Designing a minibinder against a DUF429 domain-containing protein

The surface this binder covered, on a DUF429 domain-containing protein from Alphaproteobacteria, was made almost entirely of loops. They offered a mixture of arginines, small polar side chains, exposed backbone and nonpolar patches.

The target sequence: MTDDYKPCFDLFVGIDWSGAKGPRQPGLSVFAAGPGQDAPERISPPEGRYWSRQAILDYLRDESAHKSVLAGIDFAFAYPVTDENSIHCGYFPGYTNSPETAHDLWALIDRVNEDRPDFYGGGIWDHPELAAYYNAPGRRRGAAFVSRRRLTEKLAKNVKSPSPTFNCVGPAGVGTGSLAGMRALHQLSALAYIWPFDNSETASRSLHLVEIFPSYYFALAGINAVNGAHGQRENINQALAHFGSAPVCADFQANGPDHDEADALVSAAALRWFAVQPDMWSVPSDARAEGWIFGVKSAKP

The starting binder, 73 residues long: SEDDEIYKIQEKKLRKLLQRLFPDYDDDMIEKTLNFFKPLIKAKGDNKYYYKKFKEAGFDDYIIDEIFRALGK

Predicted complex (target, then binder):
């Protein structure tokens, strides 16, 4: 809940994210748009062909030093706190030291991985107790793994179903990105307002972070993201038009085999579109622990 | 065509196997996982390539062996 929050932003940044091992990631992409209707533009990494996760954080820090920035990042910011029967069970049910807040969760994930470079989060799969909660690469599924969903994910299923955040395996393996992302949230937590976890005390900060879901945004625009279709310029322009943006130039082509640039580009436009709608900032109380996908409407305005 | 019917039968078999291997996966996770594995149905002699691809996605050897066995690969 954003306490009658009505932010005004100078810059809208869509970020496609990756939790893969290694310092530089082809799957990282950054697009930014100013206010108004111009199509979002590619932001190039400062060195070489590919972004690092640290370089993205530095970009956000640098831009927010003199602009009001809304940045959306494509990973789940936290875990479900209810079981399949909607009974509260916390992030890690049965773990004595389970964090009670998202900030404590992010700190825990970072601490467990403190000797892993590049924000890599896979050290948690070697943790003697926490590994049990994950479906992890190359390992037997943890005995405490349950395919739980956050409320925002349950609501999004009517349009596009996100994968559960404890799964780190296969095409539904979004959890690796979230582990790296939670380390990034921990690093940014003194600088940013991280919606919807933070209260009005930090709402004046120039950097605002929200969770995004690019496939959901394409689906709202009537585009099914199968067989790479959403990376075609015509589909990008259809999504941009849905979100009130001008088309990309006639020779624009999204780079990358997984259409990561299309995701970041359309997400920046979607951020700009959603941000001016007050009801998009209203969330149920559980969102303060679980987070919320920006653009998914609550059942209550 | 007859090939289309064979592929549909193998896809149905694969879906049922995935439901058994991943009993806590909901329908959307099963479909995403099915779509990831189903190119193996039409594959012609590329077993090492697909095995490596599936390992890189994080699946363990037991799961991959069960997929290959179910599809007669």
């Amino acid at each position: 809940m954003t306490d009658d929050y009505k932010p005004c932003f100078d810059l809208f940044v869509g970020i496609d994210w990756s939790g893969a091992k290694g310092p530089r990631q082809p799957g990282l992409s950054v697009f930014a748009a100013g206010p108004g209707q111009d199509a979002p533009e590619r932001i190039s990494p400062p060195e070489g062909r590919y972004w690092s996760r640290q370089a993205i954080l530095d970009y956000l820090r640098d831009e927010s030093a003199h602009k009001s920035v809304l940045a959306g990042i494509d990973f789940a910011f936290a875990y479900p706190v209810t079981d399949e029967n909607s009974i509260h069970c916390g992030y890690f049910p049965g773990y004595t030291n389970s964090p009670e807040t998202a900030h404590d969760l992010w700190a825990l994930i970072d601490r467990v991985n403190e000797d892993r470079p590049d924000f890599y989060g896979g050290g948690i799969w070697d943790h003697p107790e926490l590994a049990a909660y994950y479906n992890a690469p190359g390992r037997r599924r943890g005995a405490a793994f349950v395919s739980r969903r956050r409320l925002t994910e349950k609501l999004a299923k009517n349009v596009k179903s996100p994968s559960p955040t404890f799964n780190c395996v296969g095409p539904a393996g979004v959890g690796t990105g979230s582990l790296a992302g939670m380390r990034a949230l921990h690093q940014l937590s003194a600088l940013a307002y991280i919606w919807p976890f933070d209260n009005s005390e930090t709402a004046s900060r120039s950097l605002h972070l929200v969770e995004i879901f690019p496939s959901y945004y394409f689906a709202l625009a009537g585009i099914n993201a199968v067989n790479g279709a959403h990376g075609q310029r015509e589909n990008i322009n259809q999504a941009l038009a849905h979100f009130g943006s001008a088309p990309v130039c006639a020779d624009f082509q999204a780079n990358g085999p997984d259409h990561d640039e299309a995701d970041a580009l359309v997400s920046a436009a979607a951020l700009r579109w959603f941000a001016v709608q007050p009801d998009m900032w209203s969330v149920p109380s559980d969102a303060r622990a679980e987070g919320w996908i920006f653009g998914v409407k609550s059942a209550k305005p | 065509s007859e090939d289309d019917e064979i592929y549909k039968i193998q896809e149905k078999k694969l879906r049922k196997l995935l439901q058994r291997l991943f009993p806590d996966y909901d329908d959307d996770m099963i479909e995403k996982t099915l779509n990831f594995f189903k190119p193996l149905i039409k594959a012609k002699g590329d077993n090492k390539y697909y095995y490596k691809k599936f390992k890189e996605a994080g699946f363990d050897d037991y799961i991959i062996d069960e997929i290959f066995r179910a599809l007669g690969k």

One side of the target site ran from N135 to R149, and the other from K157, in a helix, to P171. The binder met it with a loop at positions 24 to 26, its second helix, and the end of its third helix with the loop that followed. Every structure and effect described here came from computer prediction, with nothing measured in a lab. Each trial made one edit to the current lead, initially the starting design, and was compared with it.

Trial 1. F59Y added a hydroxyl to a binder loop phenylalanine that rested against the target's V169, G170 and P171. Predicted binding was essentially unchanged, and the lead stayed as it was. Tyrosine kept V169 and G170 but let go of P171, suggesting that the ring did the useful work.

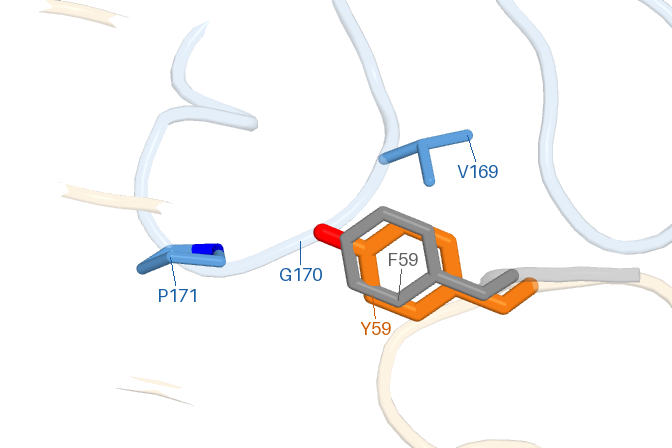
F59Y beside target V169, G170 and P171, with the old side chain gray, the new one orange and target residues blue. Only one of the repeated predictions is pictured each time, with dashes for its possible hydrogen bonds; the text follows the consensus of the predictions, so the two can differ.

Trial 2. F59R replaced the same ring, on the target's V169 to P171 patch, with arginine. This variant was predicted to bind far more weakly and was dropped. It could not be placed reliably on the target, but a charged side chain was plausibly a poor partner for such a nonpolar surface.

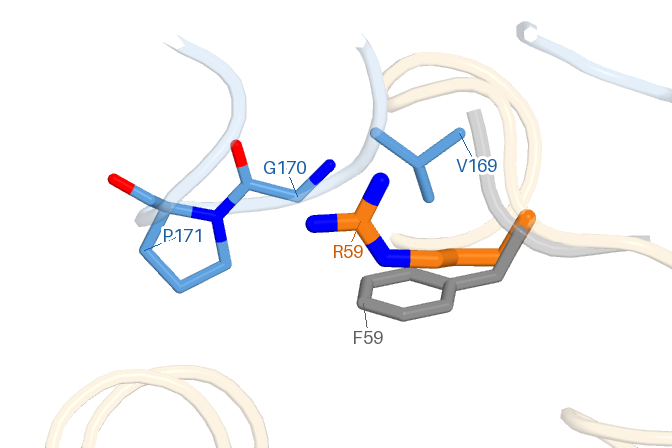
F59R laid onto the earlier design's pose, with target V169, G170 and P171.

Trial 3. G58N gave a side chain to the loop glycine just past the binder's third helix, whose backbone hydrogen-bonded to that of the target's G138. The design was predicted to bind worse, so glycine stayed. The variant's placement was uncertain. Glycine can adopt backbone angles that strain other residues, and this turn may have needed them.

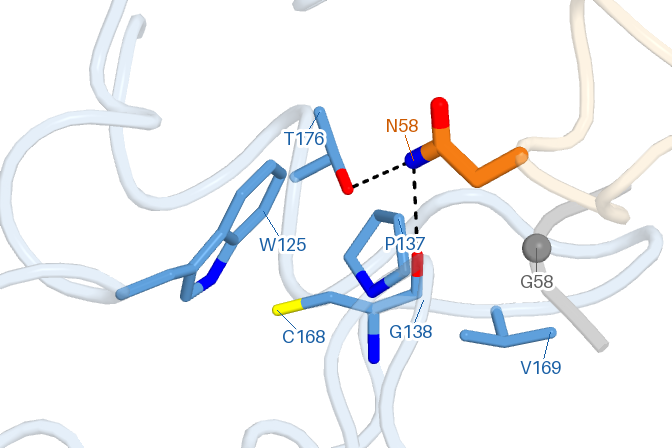
G58N with target W125, P137, G138, C168, V169 and T176.

Trial 4. G58L put leucine at that same backbone contact with the target's G138. It was predicted to bind more weakly and was set aside, again without a dependable model of the complex. With polar and nonpolar replacements both costly, crowding or backbone strain seemed likelier than a chemical mismatch.

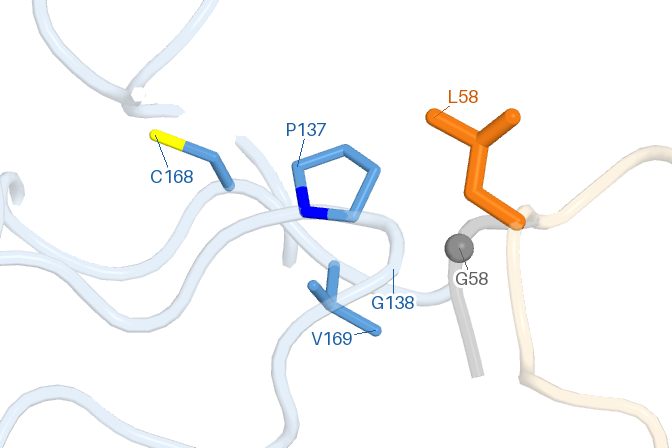
G58L with target P137, G138, C168 and V169.

Trial 5. D60L swapped a binder loop aspartate, which touched only the target's G138, for leucine. The result was predicted to bind far more tightly and became the current lead. Leucine lay along G138, R139 and R140. Nearby arginines might seem to call for an acid, but the aspartate had formed no salt bridge. An arginine also has a hydrocarbon stem, and leucine probably gained by covering nonpolar surface there.

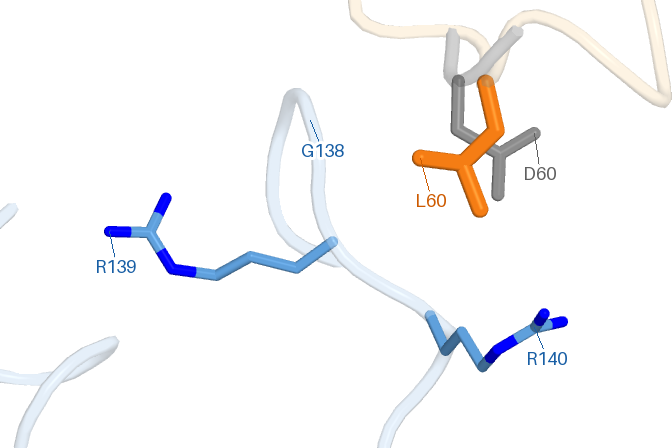
D60L with target G138, R139 and R140.

Trial 6. M29L changed a methionine in the binder's second helix that, in the current lead, contacted the target's F145, P164 and N167. This design was predicted to bind better, and the edit was carried forward alongside L60. Leucine kept P164 and N167 but lost F145. Elsewhere, binder D26 gained a backbone hydrogen bond to target S147, binder K32 reached target A172 and the backbone of P162, and binder F59 left target P171. The shorter, less flexible side chain may have let its neighbors settle more favorably.

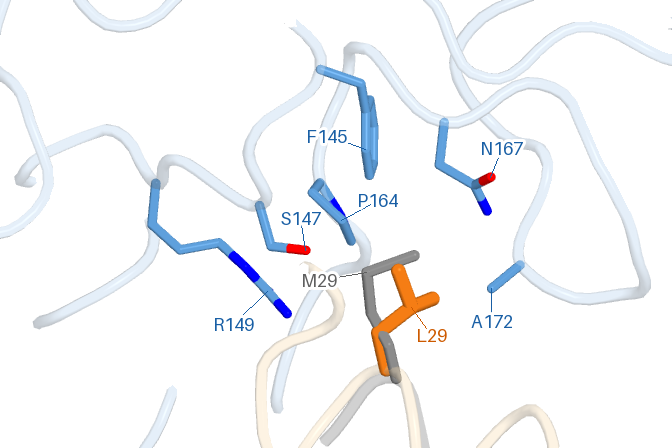
M29L with target F145, S147, R149, P164, N167 and A172.

Trial 7. L60A trimmed the binder leucine lying along the target's G138, R139 and R140 to a methyl group. The prediction was for much weaker binding, and leucine was retained. Alanine reached only G138, and a new contact between binder A57 and target G170 did not compensate. Removing the original charge was evidently not enough, and reach seemed to matter.

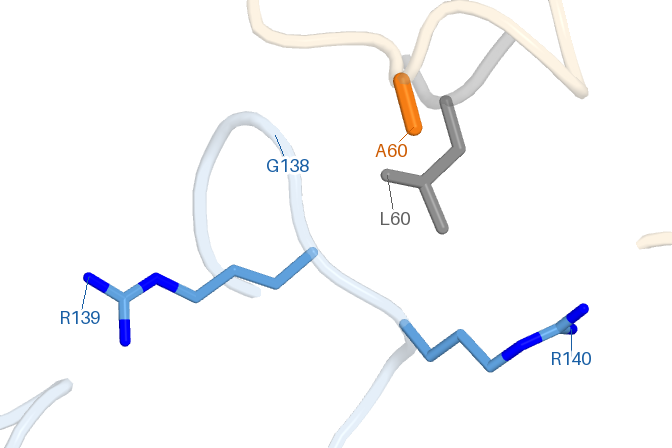
L60A with target G138, R139 and R140.

Trial 8. Y25Q replaced a binder loop tyrosine that hydrogen-bonded to the target's N135 and leaned on F145. The variant was predicted to bind far worse and went no further. Glutamine only grazed target N135 and S147, and binder K32 lost its bond to the target's P162 backbone. Tyrosine probably suited this spot by combining a broad ring with a well-placed hydroxyl.

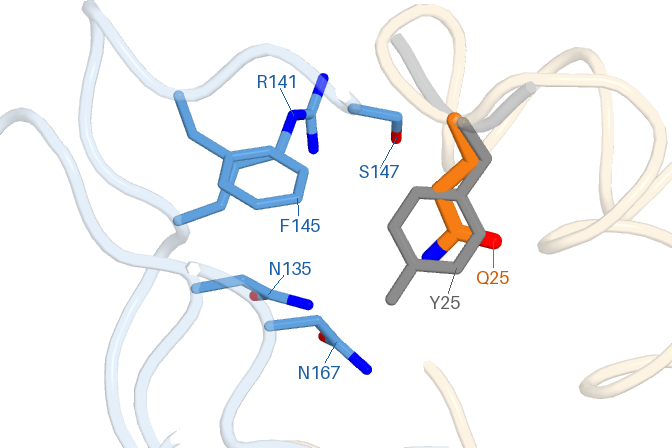
Y25Q with target N135, R141, F145, S147 and N167.

Trial 9. F59K put lysine in place of the binder ring, which now touched the target's V169 and G170. Binding was predicted to be much weaker, leaving the lead unchanged. No trustworthy bound arrangement emerged. Taken with arginine and tyrosine, this suggested that the patch favored an aromatic ring over a flexible, positive chain.

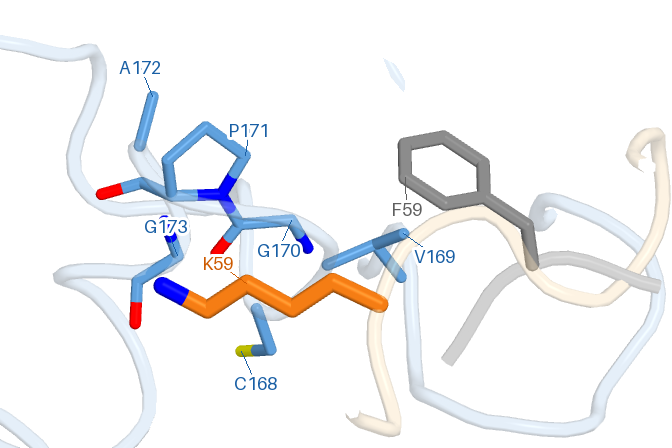
F59K laid onto the earlier design's pose, with target C168, V169, G170, P171, A172 and G173.

Trial 10. L60P introduced proline where the binder's leucine covered target G138 to R140. It was predicted to bind worse and was not kept. Proline brushed G138 and R139 and missed R140, although binder A57 again met target G170. Its compact ring, though nonpolar, probably could not extend as leucine did.

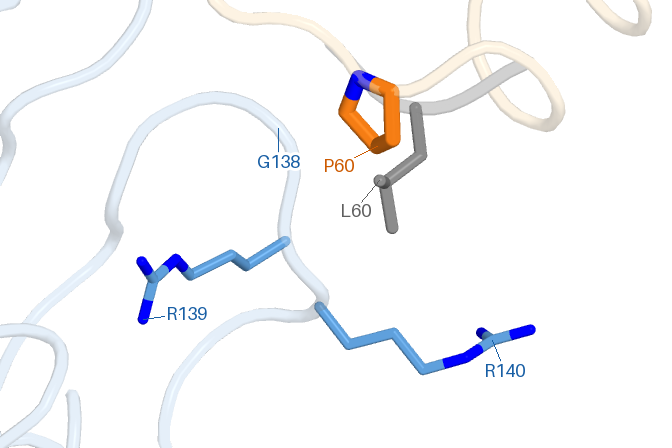
L60P with target G138, R139 and R140.

Trial 11. D46L changed a binder loop aspartate that had no consistent contact with the target. The design was predicted to bind about as well as the current lead, which stood. Leucine also stayed clear of the target, so the substitution that had helped at position 60 presumably had nothing to cover here.

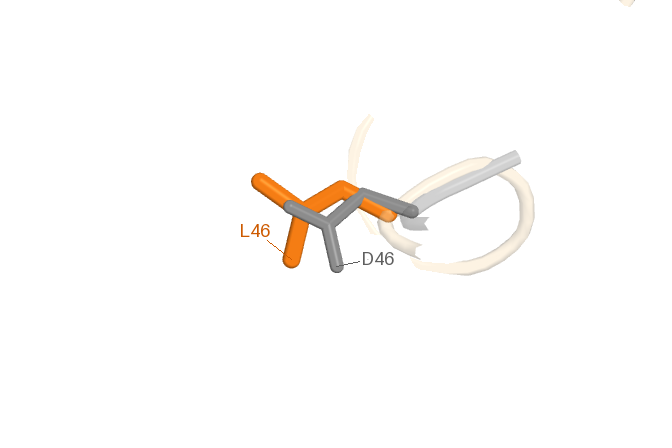
D46L, with no target residue near enough to be drawn.

Trial 12. D26S shortened and neutralized a binder loop aspartate that formed a salt bridge with the target's R149, sat against S147 and made a backbone hydrogen bond to it. Far weaker binding was predicted, so aspartate remained. Serine made only glancing contact with both. Binder L21 also lost its backbone bond to target R141, and binder D24 lost its F145 contact and its bond to S147. The salt bridge may have anchored this whole stretch.

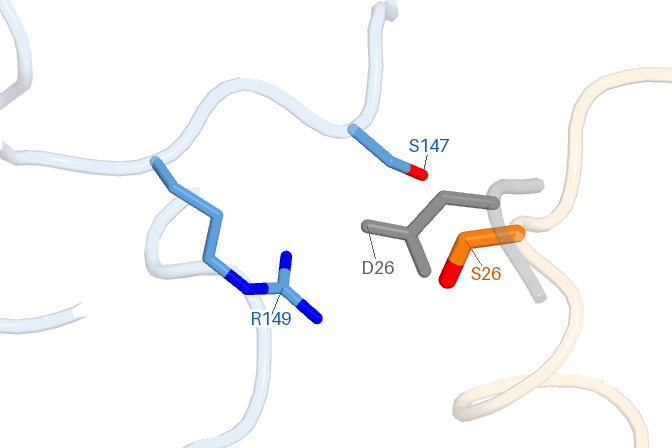
D26S with target S147 and R149.

Trial 13. G58S placed a small serine at the binder glycine whose backbone paired with the target's G138. The variant was predicted to bind much worse than the current lead and was discarded. Its position on the target was unresolved. Since even a small side chain was costly, a need for glycine's backbone freedom became the more attractive explanation.

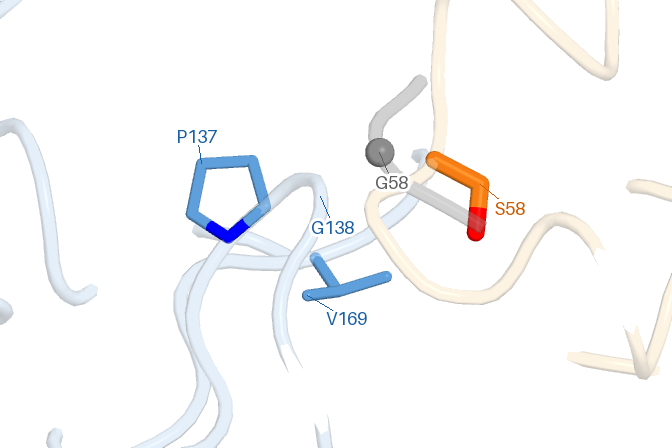
G58S laid onto the earlier design's pose, with target P137, G138 and V169.

Trial 14. K32L replaced a lysine in the binder's second helix that hydrogen-bonded to the backbone of target S161 and P162 and touched A172. Predicted binding hardly moved, and the edit was not adopted. Leucine rested on target S163 instead. Binder Y25 and A57 gained contacts with target R141 and G170 respectively, while binder D24 lost target F145. The lysine's bonds were apparently replaceable.

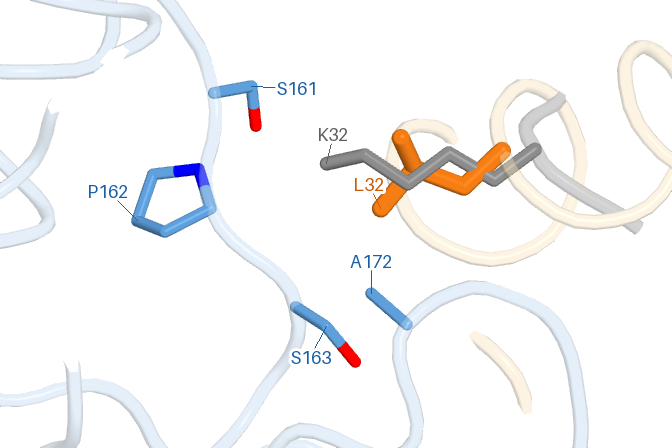
K32L with target S161, P162, S163 and A172.

Trial 15. L60S put a small polar side chain in place of the binder leucine spanning target G138 to R140. This version was predicted to bind far more weakly, and L60 stayed. Serine made no lasting contact with the target, which fitted the idea that the position needed both length and nonpolar character.

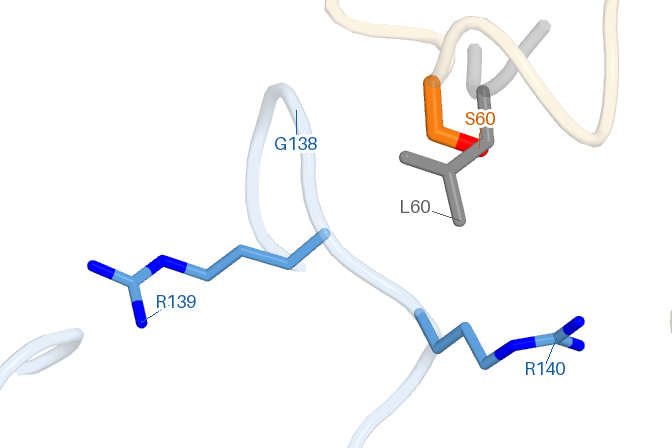
L60S with target G138, R139 and R140.

Trial 16. K32E reversed the charge of the binder lysine that contacted the target's S161, P162 and A172. The design was predicted to bind more tightly and took over as the current lead. Glutamate hydrogen-bonded to target S163, binder D28 gained a salt bridge with target K157, and binder A57 settled against target G170. Because leucine had made little difference, losing the positive charge was unlikely to be the whole reason. An acid probably suited the serine hydroxyl and the generally positive site.

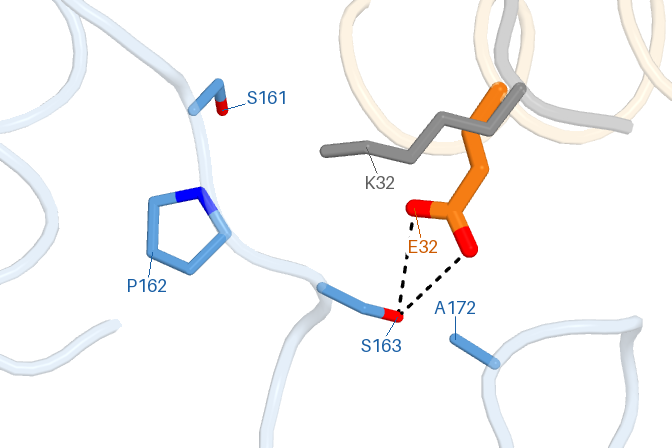
K32E with target S161, P162, S163 and A172.

Trial 17. D24R reversed the charge of a binder loop aspartate that formed a salt bridge with the target's R141, touched F145 and made a backbone hydrogen bond to S147. It was predicted to bind about equally well, so the lead kept D24. Arginine held on to R141, F145 and S147, reached V146 and hydrogen-bonded to the backbone of A143 and F145. These gains may have offset the like charge beside R141 and the loss of binder L21's backbone bond to that residue.

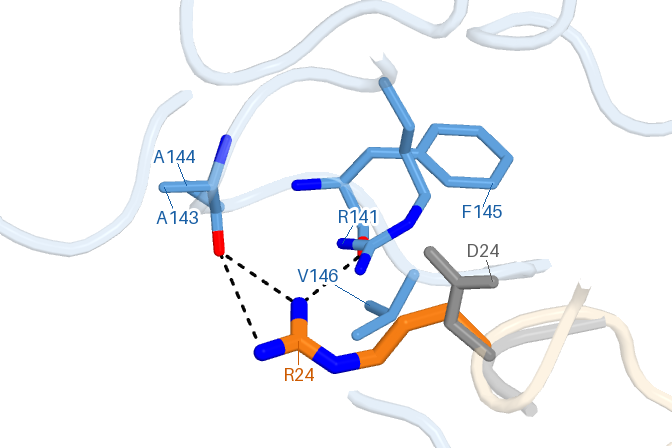
D24R with target R141, A143, A144, F145 and V146.

The best design overall came from trial 16 and carried M29L, K32E and D60L. It was predicted to bind far better than the starting design, with a confidently modelled interface.

The final sequence: SEDDEIYKIQEKKLRKLLQRLFPDYDDDLIEETLNFFKPLIKAKGDNKYYYKKFKEAGFLDYIIDEIFRALGK

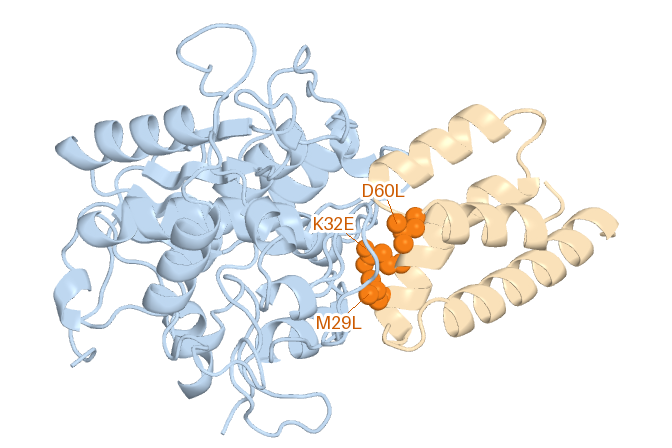
The whole final complex, with the target pale blue, the binder pale orange and the side chains that differ from the start as orange spheres.

For this target, the predictions favored two well-fitted binder loops. In one, tyrosine at 25 met the target's N135 and F145, and aspartate at 26 paired with R149. In the other, glycine at 58 bonded to the target's G138 backbone, an aromatic ring at 59 covered V169 and G170, and leucine at 60 lay along G138 to R140. In the binder's second helix, they preferred leucine at 29, against target P164 and N167, and glutamate at 32, bonded to target S163. Binder positions 24 and 46 tolerated the replacements tried.

The predictions argued against glutamine at 25, serine at 26, every side chain tried at 58, a positive charge at 59, and short or polar residues at 60. The target's arginines did not all call for acids: R149 appeared to need one, R141 could do without, and the R139 and R140 stretch was better served by leucine.